The target is fatty acid-binding protein-like 2, from Decapoda.

Target sequence: MVQFIGTYKHESDENLEEVFIKMGMGFLMRKLALRSKPTVEVEVDGDTWTITTKVVFSVEDDKLIQTPVENQGDRVMTSVRHFTSDGLIQTLTHTASGTVATRHYKRV

Starting nanobody, numbered sequentially along the chain: QLQLVESGGGLVQAGGSMRLSCAASGTSLIFYGGWHRQAPGKQRELVAKINDDGTDYDDSVKGRFTISRDNTKNTVYLQMNSLKVEDTAVYYCAARTVRDYERAYWGQGTQVTVSS

Structure prediction before any mutation:
């Protein structure tokens, strides 16, 4: 049975820079973002899902807690998360351009 | 969370100038800033955008509007010169951050009215 709750460490990306280009991210920002190795934490409390992304190289080891509250921003991407027995595959689609990227994480 | 606060709008005569400001609160690094506008009965349209590679403008405002930013104040500006009645609209600031790149954040809008 696939477990959703847990911690997932980034392994690899496919086509992520192309998505960042379509989103309007400049060269220096893309270099910084592509070097990061985020850790994703998934918690579920009742019907509330909390997915927290930590950027290891730039963050204190404290909580990047993203609680499920009303968001003030508009989503510009569709994000689909596929949980497997040993990992997580995130498929990112930039809505306006249709450009697709994947990010691969391993369960730890 | 990222909050964007626009200021600087108001009433101005055609041919005049006005500067809009958009101050971002929060600690996330902004990779994209933009100004959009929406005239009554029209769709919101991009006016100007800025990232670390440079700026870009809608053809209708090239040579008249200048977008800039001050990273020390986390603020994006729109300098509007040679204003025309057709520039009358609600102007919205937009920003995207590295920490939360899946979302675009918007200000509440500021009215710019250009009278002849």
């Amino acid at each position: 049975m696939v477990q959703f709750i847990g911690t997932y460490k980034h392994e690899s990306d496919e086509n992520l820079e192309e998505v960042f280009i379509k989103m309007g991210m400049g060269f220096l920002m893309r270099k910084l973002a592509l070097r990061s190795k985020p850790t994703v934490e998934v918690e579920v409390d009742g019907d509330t899902w909390t997915i927290t992304t930590k950027v290891v190289f730039s963050v204190e080891d404290d909580k990047l807690i993203q609680t499920p509250v009303e968001n003030q921003g508009d989503r510009v991407m569709t994000s689909v998360r596929h949980f497997t027995s040993d990992g997580l595959i995130q498929t990112l689609t930039h809505t306006a351009s249709g450009t697709v990227a994947t990010r691969h994480y391993k369960r730890v | 969370q990222l909050q964007l606060v626009e200021s600087g709008g108001g009433l101005v005569q055609a041919g005049g100038s006005m500067r809009l400001s958009c101050a971002a609160s929060g600690t996330s690094l902004i990779f994209y800033g933009g100004w959009h506008r929406q005239a009554p009965g029209k769709q919101r349209e991009l006016v100007a955008k800025i990232n670390d590679d440079g700026t870009d403008y809608d053809d209708s405002v090239k040579g008249r509007f200048t977008i800039s930013r001050d990273n020390t104040k986390n603020t994006v500006y729109l300098q509007m010169n040679s204003l025309k009645v057709e520039d009358t609209a609600v102007y919205y600031c937009a920003a995207r951050t590295v920490r939360d790149y899946e979302r675009a954040y918007w200000g509440q809008g500021t009215q710019v009215t250009v009278s002849s």

All structures and mutation effects described here are computed predictions, not measurements.

## Variant 1: S28->Y

Introducing S28->Y into the binder leaves its predicted affinity about the same. Neither serine nor tyrosine makes a steady target contact at this CDR1 position, so the ring appears to add little. The starting design remains the reference, the best design so far and the base for the next variant.

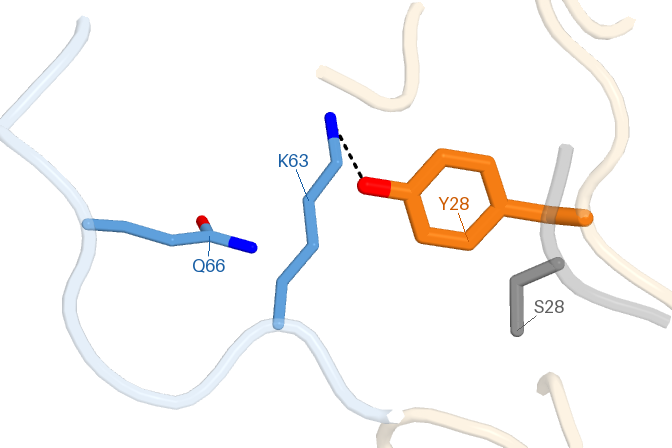
Binder mutation S28->Y, with the old side chain in gray, the new one in orange and target K63 and Q66 in blue. Throughout, dashed lines are the polar contacts of just the one model drawn; the text counts only contacts that most of the models share.

## Variant 2: Y32->L

The Y32->L variant is predicted to bind better than the reference, and replaces it. Both CDR1 side chains only graze target M23 and G24, but the pose shifts, bringing binder R96 against target V76 and binder Y101 against target L92. The benefit is probably indirect, with the smaller residue letting CDR3 settle differently.

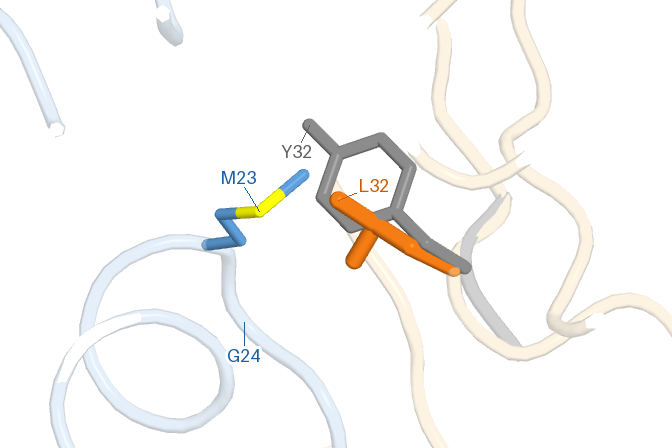
Y32->L with target M23 and G24, the old binder overlaid on the new pose.

## Variant 3: E102->N

Variant E102->N is modelled as a weaker binder and is dropped. The CDR3 glutamate forms a salt bridge with target R81 and hydrogen bonds with target Q66, S79 and Q90. In a shifted pose, asparagine trades these for backbone bonds to target V76 and M77. A shorter, neutral side chain seems unable to sustain the polar network.

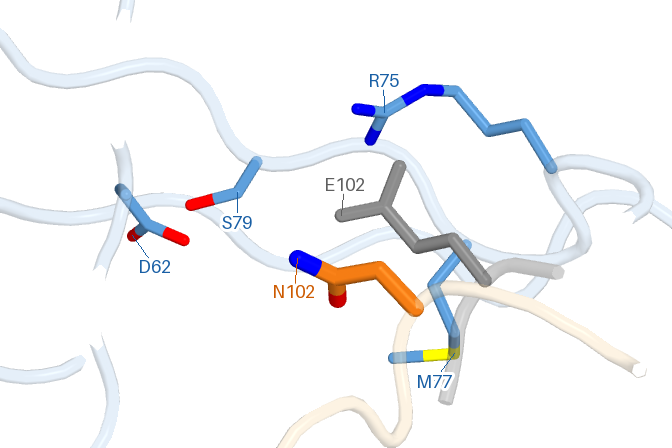
E102->N with target D62, R75, M77 and S79, the old binder overlaid on the new pose.

## Variant 4: R103->G

R103->G, when placed in the reference, sharply weakens predicted binding and is not kept. This CDR3 arginine has no steady target contact, yet with glycine the binder cannot be placed reliably. Contacts do not explain the loss, though glycine may make the loop too flexible.

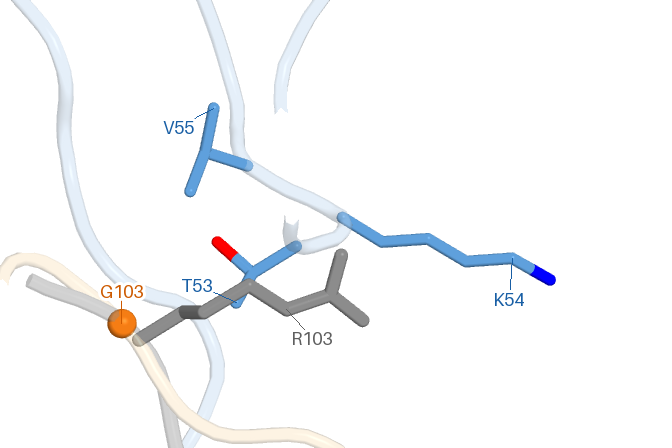
Binder R103->G with target T53, K54 and V55.

## Variant 5: F31->W

Introducing F31->W into CDR1 greatly lowers predicted affinity, so phenylalanine stays. Either ring rests against target M23, G24, M25 and M29, but with tryptophan the pose shifts. Binder N51 and D52 lose their hydrogen bonds to the backbone of target G24 and L28, respectively, while gaining other contacts. The extra bulk may push CDR2 out of register.

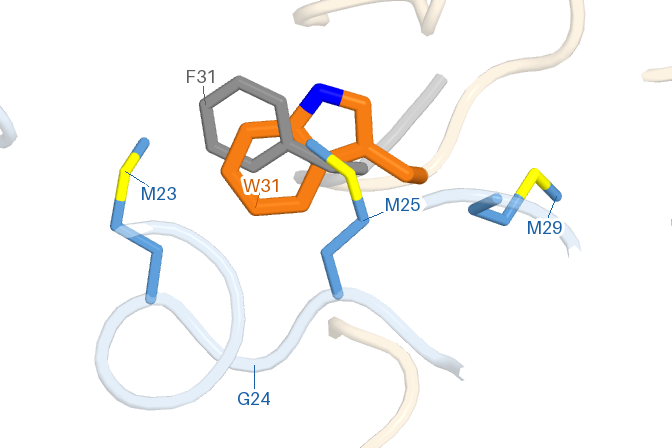
F31->W with target M23, G24, M25 and M29, the old binder overlaid on the new pose.

## Variant 6: Y101->F

The Y101->F variant is predicted to bind worse than the reference and is set aside. The CDR3 ring stays against target F20 and L92 but moves from M23 to M77 as the pose shifts. Its hydrogen bond to target R103 disappears, suggesting that the hydroxyl helps position the ring in this largely hydrophobic site.

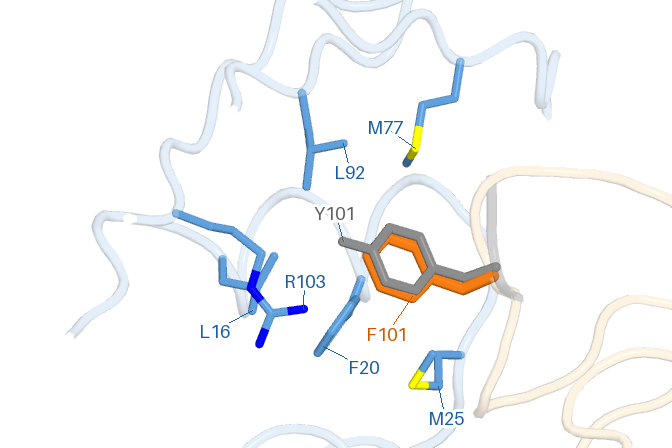
Y101->F with target F20, M77, L92 and R103, the old binder overlaid on the new pose.

## Variant 7: N51->Q

Variant N51->Q is modelled as a much weaker binder and is discarded. The CDR2 asparagine hydrogen-bonds to the backbone of target G24, which glutamine only brushes. The pose shifts, and binder D52 and D53 each lose a bond to the target backbone. One extra methylene apparently upsets the spacing of the loop.

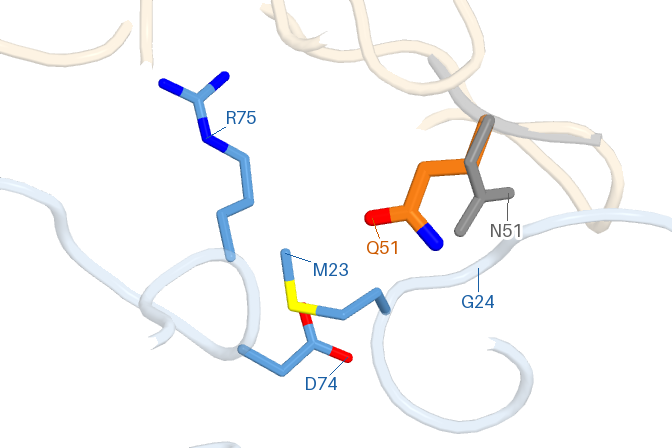
N51->Q with target M23, G24, D74 and R75, the old binder overlaid on the new pose.

## Variant 8: E102->H

E102->H, placed in the reference, shifts predicted binding unfavorably, so glutamate stays. In an altered pose, histidine lies against target M77 and L92, without the salt bridge or side-chain hydrogen bonds. As with asparagine, the lost negative charge is a plausible cause.

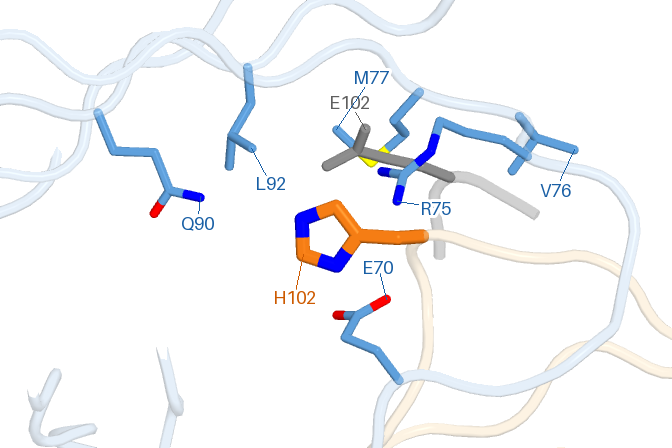
E102->H with target V76, M77, Q90 and L92, the old binder overlaid on the new pose.

## Variant 9: R99->A

Introducing R99->A raises predicted affinity, and this variant becomes the reference. The CDR3 arginine has no steady partner, whereas alanine sits against target V55 and D62. A methyl group may fit where a long, charged chain cannot, outweighing the lost contact between binder E102 and target M77.

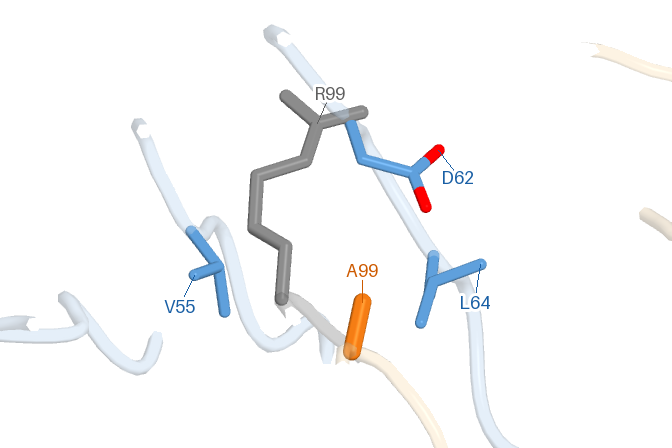
R99->A with target V55, D62 and L64.

## Variant 10: L29->Y

The L29->Y variant is expected to bind worse than the reference and is dropped. This CDR1 position still touches target M29, but its backbone no longer bonds to target E60. The pose shifts, and binder F31 loses contact with target G24 and M29. The tyrosine ring may be too bulky to fit without displacing its neighbor.

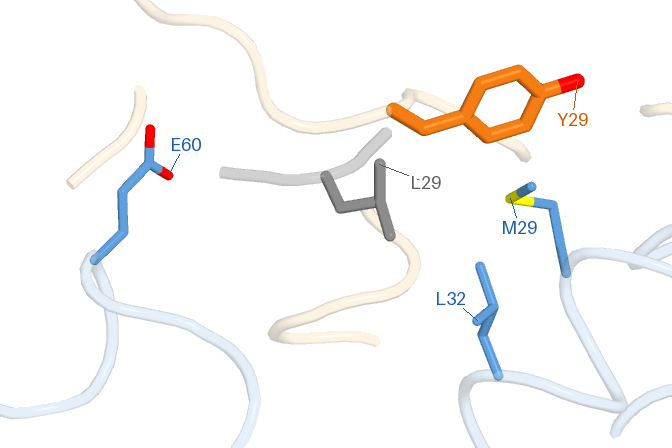
L29->Y with target M29, L32 and E60.

## Variant 11: D100->Q

Variant D100->Q is modelled as roughly equivalent to the reference, which stands. This CDR3 residue exchanges contact with target L64 for packing and a backbone hydrogen bond with target E60, which binder T97 and A99 also engage. Losses elsewhere, including binder V98 against target M29, may cancel these gains.

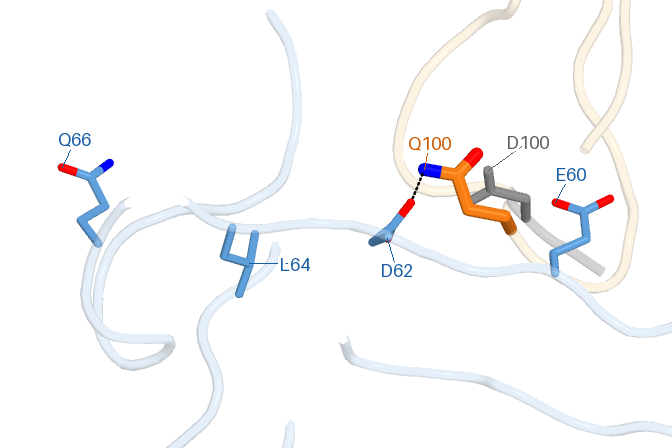
D100->Q with target E60, D62, L64 and Q66.

## Variant 12: L29->I + R96->Q

L29->I + R96->Q, placed in the reference, shifts predicted binding favorably, and both mutations are carried forward. In a shifted pose, the CDR1 isoleucine loses the backbone bond to target E60 but adds target L32, F57 and L64 to its contact with M29. In CDR3, glutamine gives up arginine's salt bridge to target D74 and only skims target M23 and V76. The wider hydrophobic contact could explain the gain, but neither mutation is tested alone.

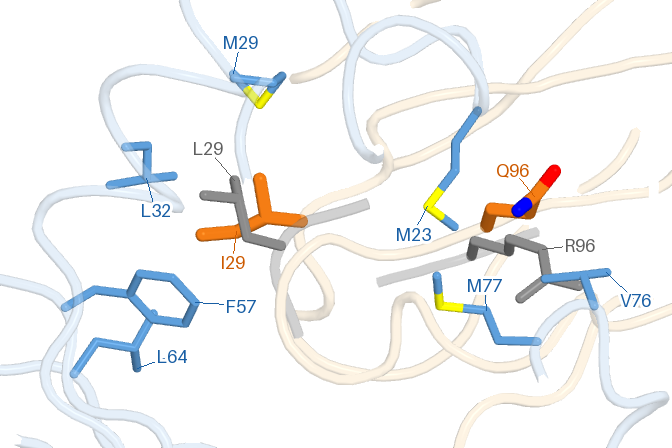
L29->I + R96->Q with target M23, M29, L32, F57, L64 and V76.

## Variant 13: R103->N

Introducing R103->N into the binder lowers predicted affinity, so arginine stays. In the current reference it bonds to the backbone of target Q72 and lies along target D74 and R75, despite the latter's like charge. Asparagine bonds to target N71 instead, while binder Q1, T27 and I29 each lose a contact. Taken with the glycine result, this suggests that arginine supports the wider binding geometry.

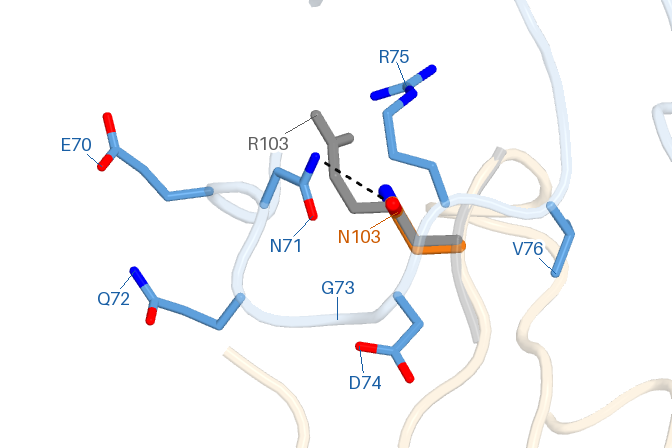
Binder R103->N with target N71, Q72, G73, D74 and R75.

## Variant 14: I30->T

The I30->T variant is predicted to bind about as well as the reference and is not adopted. Both side chains at this CDR1 position hardly reach target M29, which probably explains why a smaller, polar residue is tolerated.

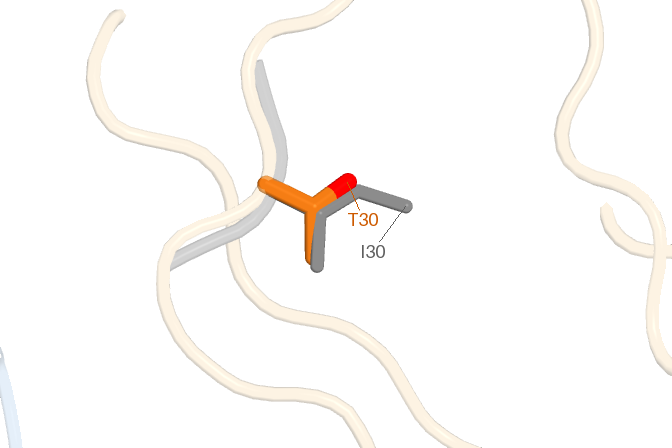
I30->T, with no target residue close enough to be drawn.

## Variant 15: R103->G + A104->L

Variant R103->G + A104->L is modelled as a severely compromised binder and is discarded. In CDR3, glycine loses arginine's bond to target Q72 and most of its packing. Leucine keeps alanine's backbone bond to target D74 and adds contact with target V76. The loss echoes R103->G in an earlier reference, so it says little about leucine itself.

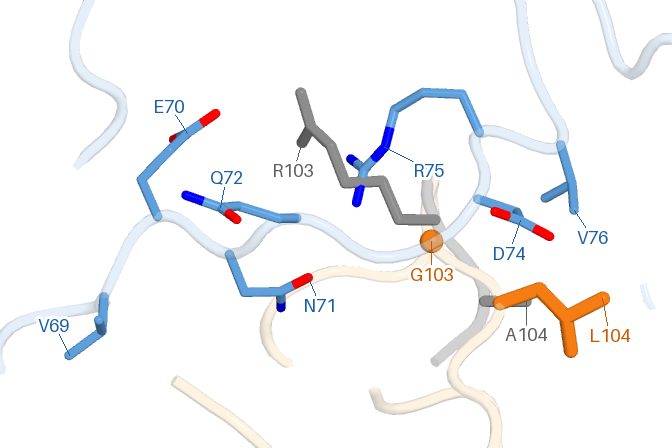
Binder R103->G + A104->L with target Q72, D74, R75 and V76.

## Variant 16: D53->E

D53->E, placed in the reference, leaves predicted binding about where it is, and aspartate stays. Either CDR2 acid touches target G26 and bonds to the backbone of target F27. Binder D52 loses its own bond to that residue, at little apparent cost.

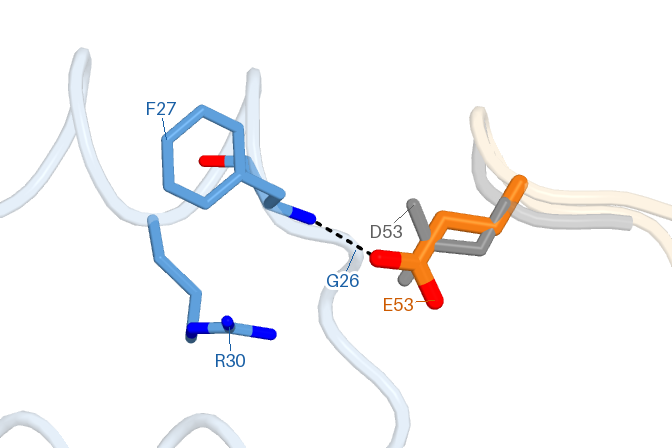
D53->E with target G26, F27 and R30.

## Variant 17: F31->G

Introducing F31->G decreases predicted affinity, and the reference stands. Glycine gives up the ring's close packing against target M23, G24, M25 and M29, and new contacts from binder N51, D52 and V98 do not appear to compensate. Since tryptophan also fares worse, this patch seems sized for phenylalanine.

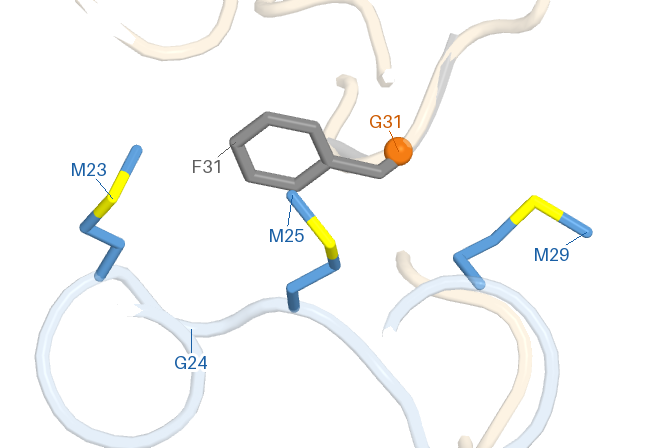
F31->G with target M23, G24, M25 and M29.

## Variant 18: S28->H

The S28->H variant is predicted to be about as good a binder as the reference and is not kept. Both residues only brush target Q66, and binder Q1 loses contact with target V69. As with tyrosine, a ring at this CDR1 position seems to find little to engage.

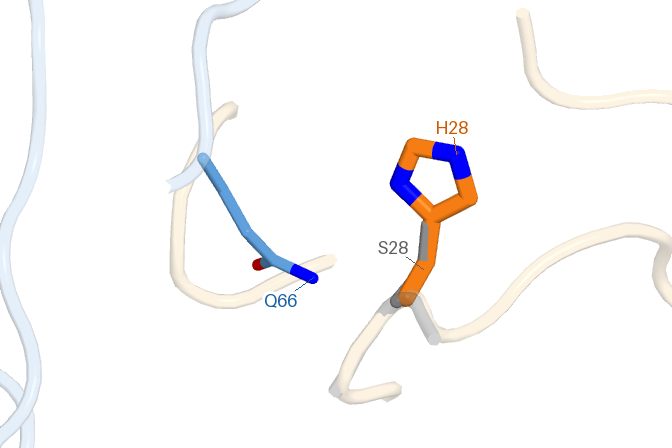
S28->H with target Q66.

## Final design and guidance

The best design carries L29->I + Y32->L + R96->Q + R99->A. It is predicted to bind far better than the starting nanobody, with a confidently modelled interface.

Final sequence: QLQLVESGGGLVQAGGSMRLSCAASGTSIIFLGGWHRQAPGKQRELVAKINDDGTDYDDSVKGRFTISRDNTKNTVYLQMNSLKVEDTAVYYCAAQTVADYERAYWGQGTQVTVSS

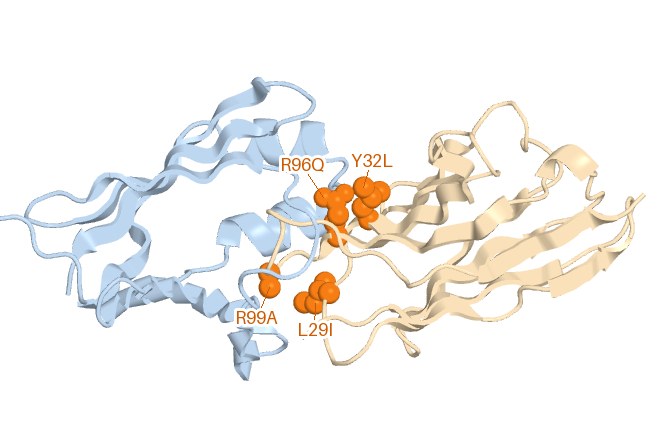
The final complex, with the target in pale blue, the binder in pale orange and side chains that differ from the start as orange spheres.

The predictions favor closely sized hydrophobic residues in CDR1: phenylalanine at binder position 31 against target M23 to M25 and M29, an aliphatic residue at 29, and leucine over tyrosine at 32. In CDR2 they favor a short amide at 51, which joins binder D52 and D53 in bonding to the target backbone between G24 and L28.

In CDR3 they favor a small residue at 99, tyrosine at 101 for hydrophobic packing and a hydrogen bond to target R103, and arginine at binder position 103. Position 102 prefers glutamate, which pairs with target R75 and Q90 in the final model.

Binder positions 28, 30, 53 and 100 tolerate the substitutions tried, without predicted gain. The models argue against tyrosine at 29, tryptophan or glycine at 31, a longer amide at 51, removing the hydroxyl at 101 or the charge at 102, and shortening the side chain at 103.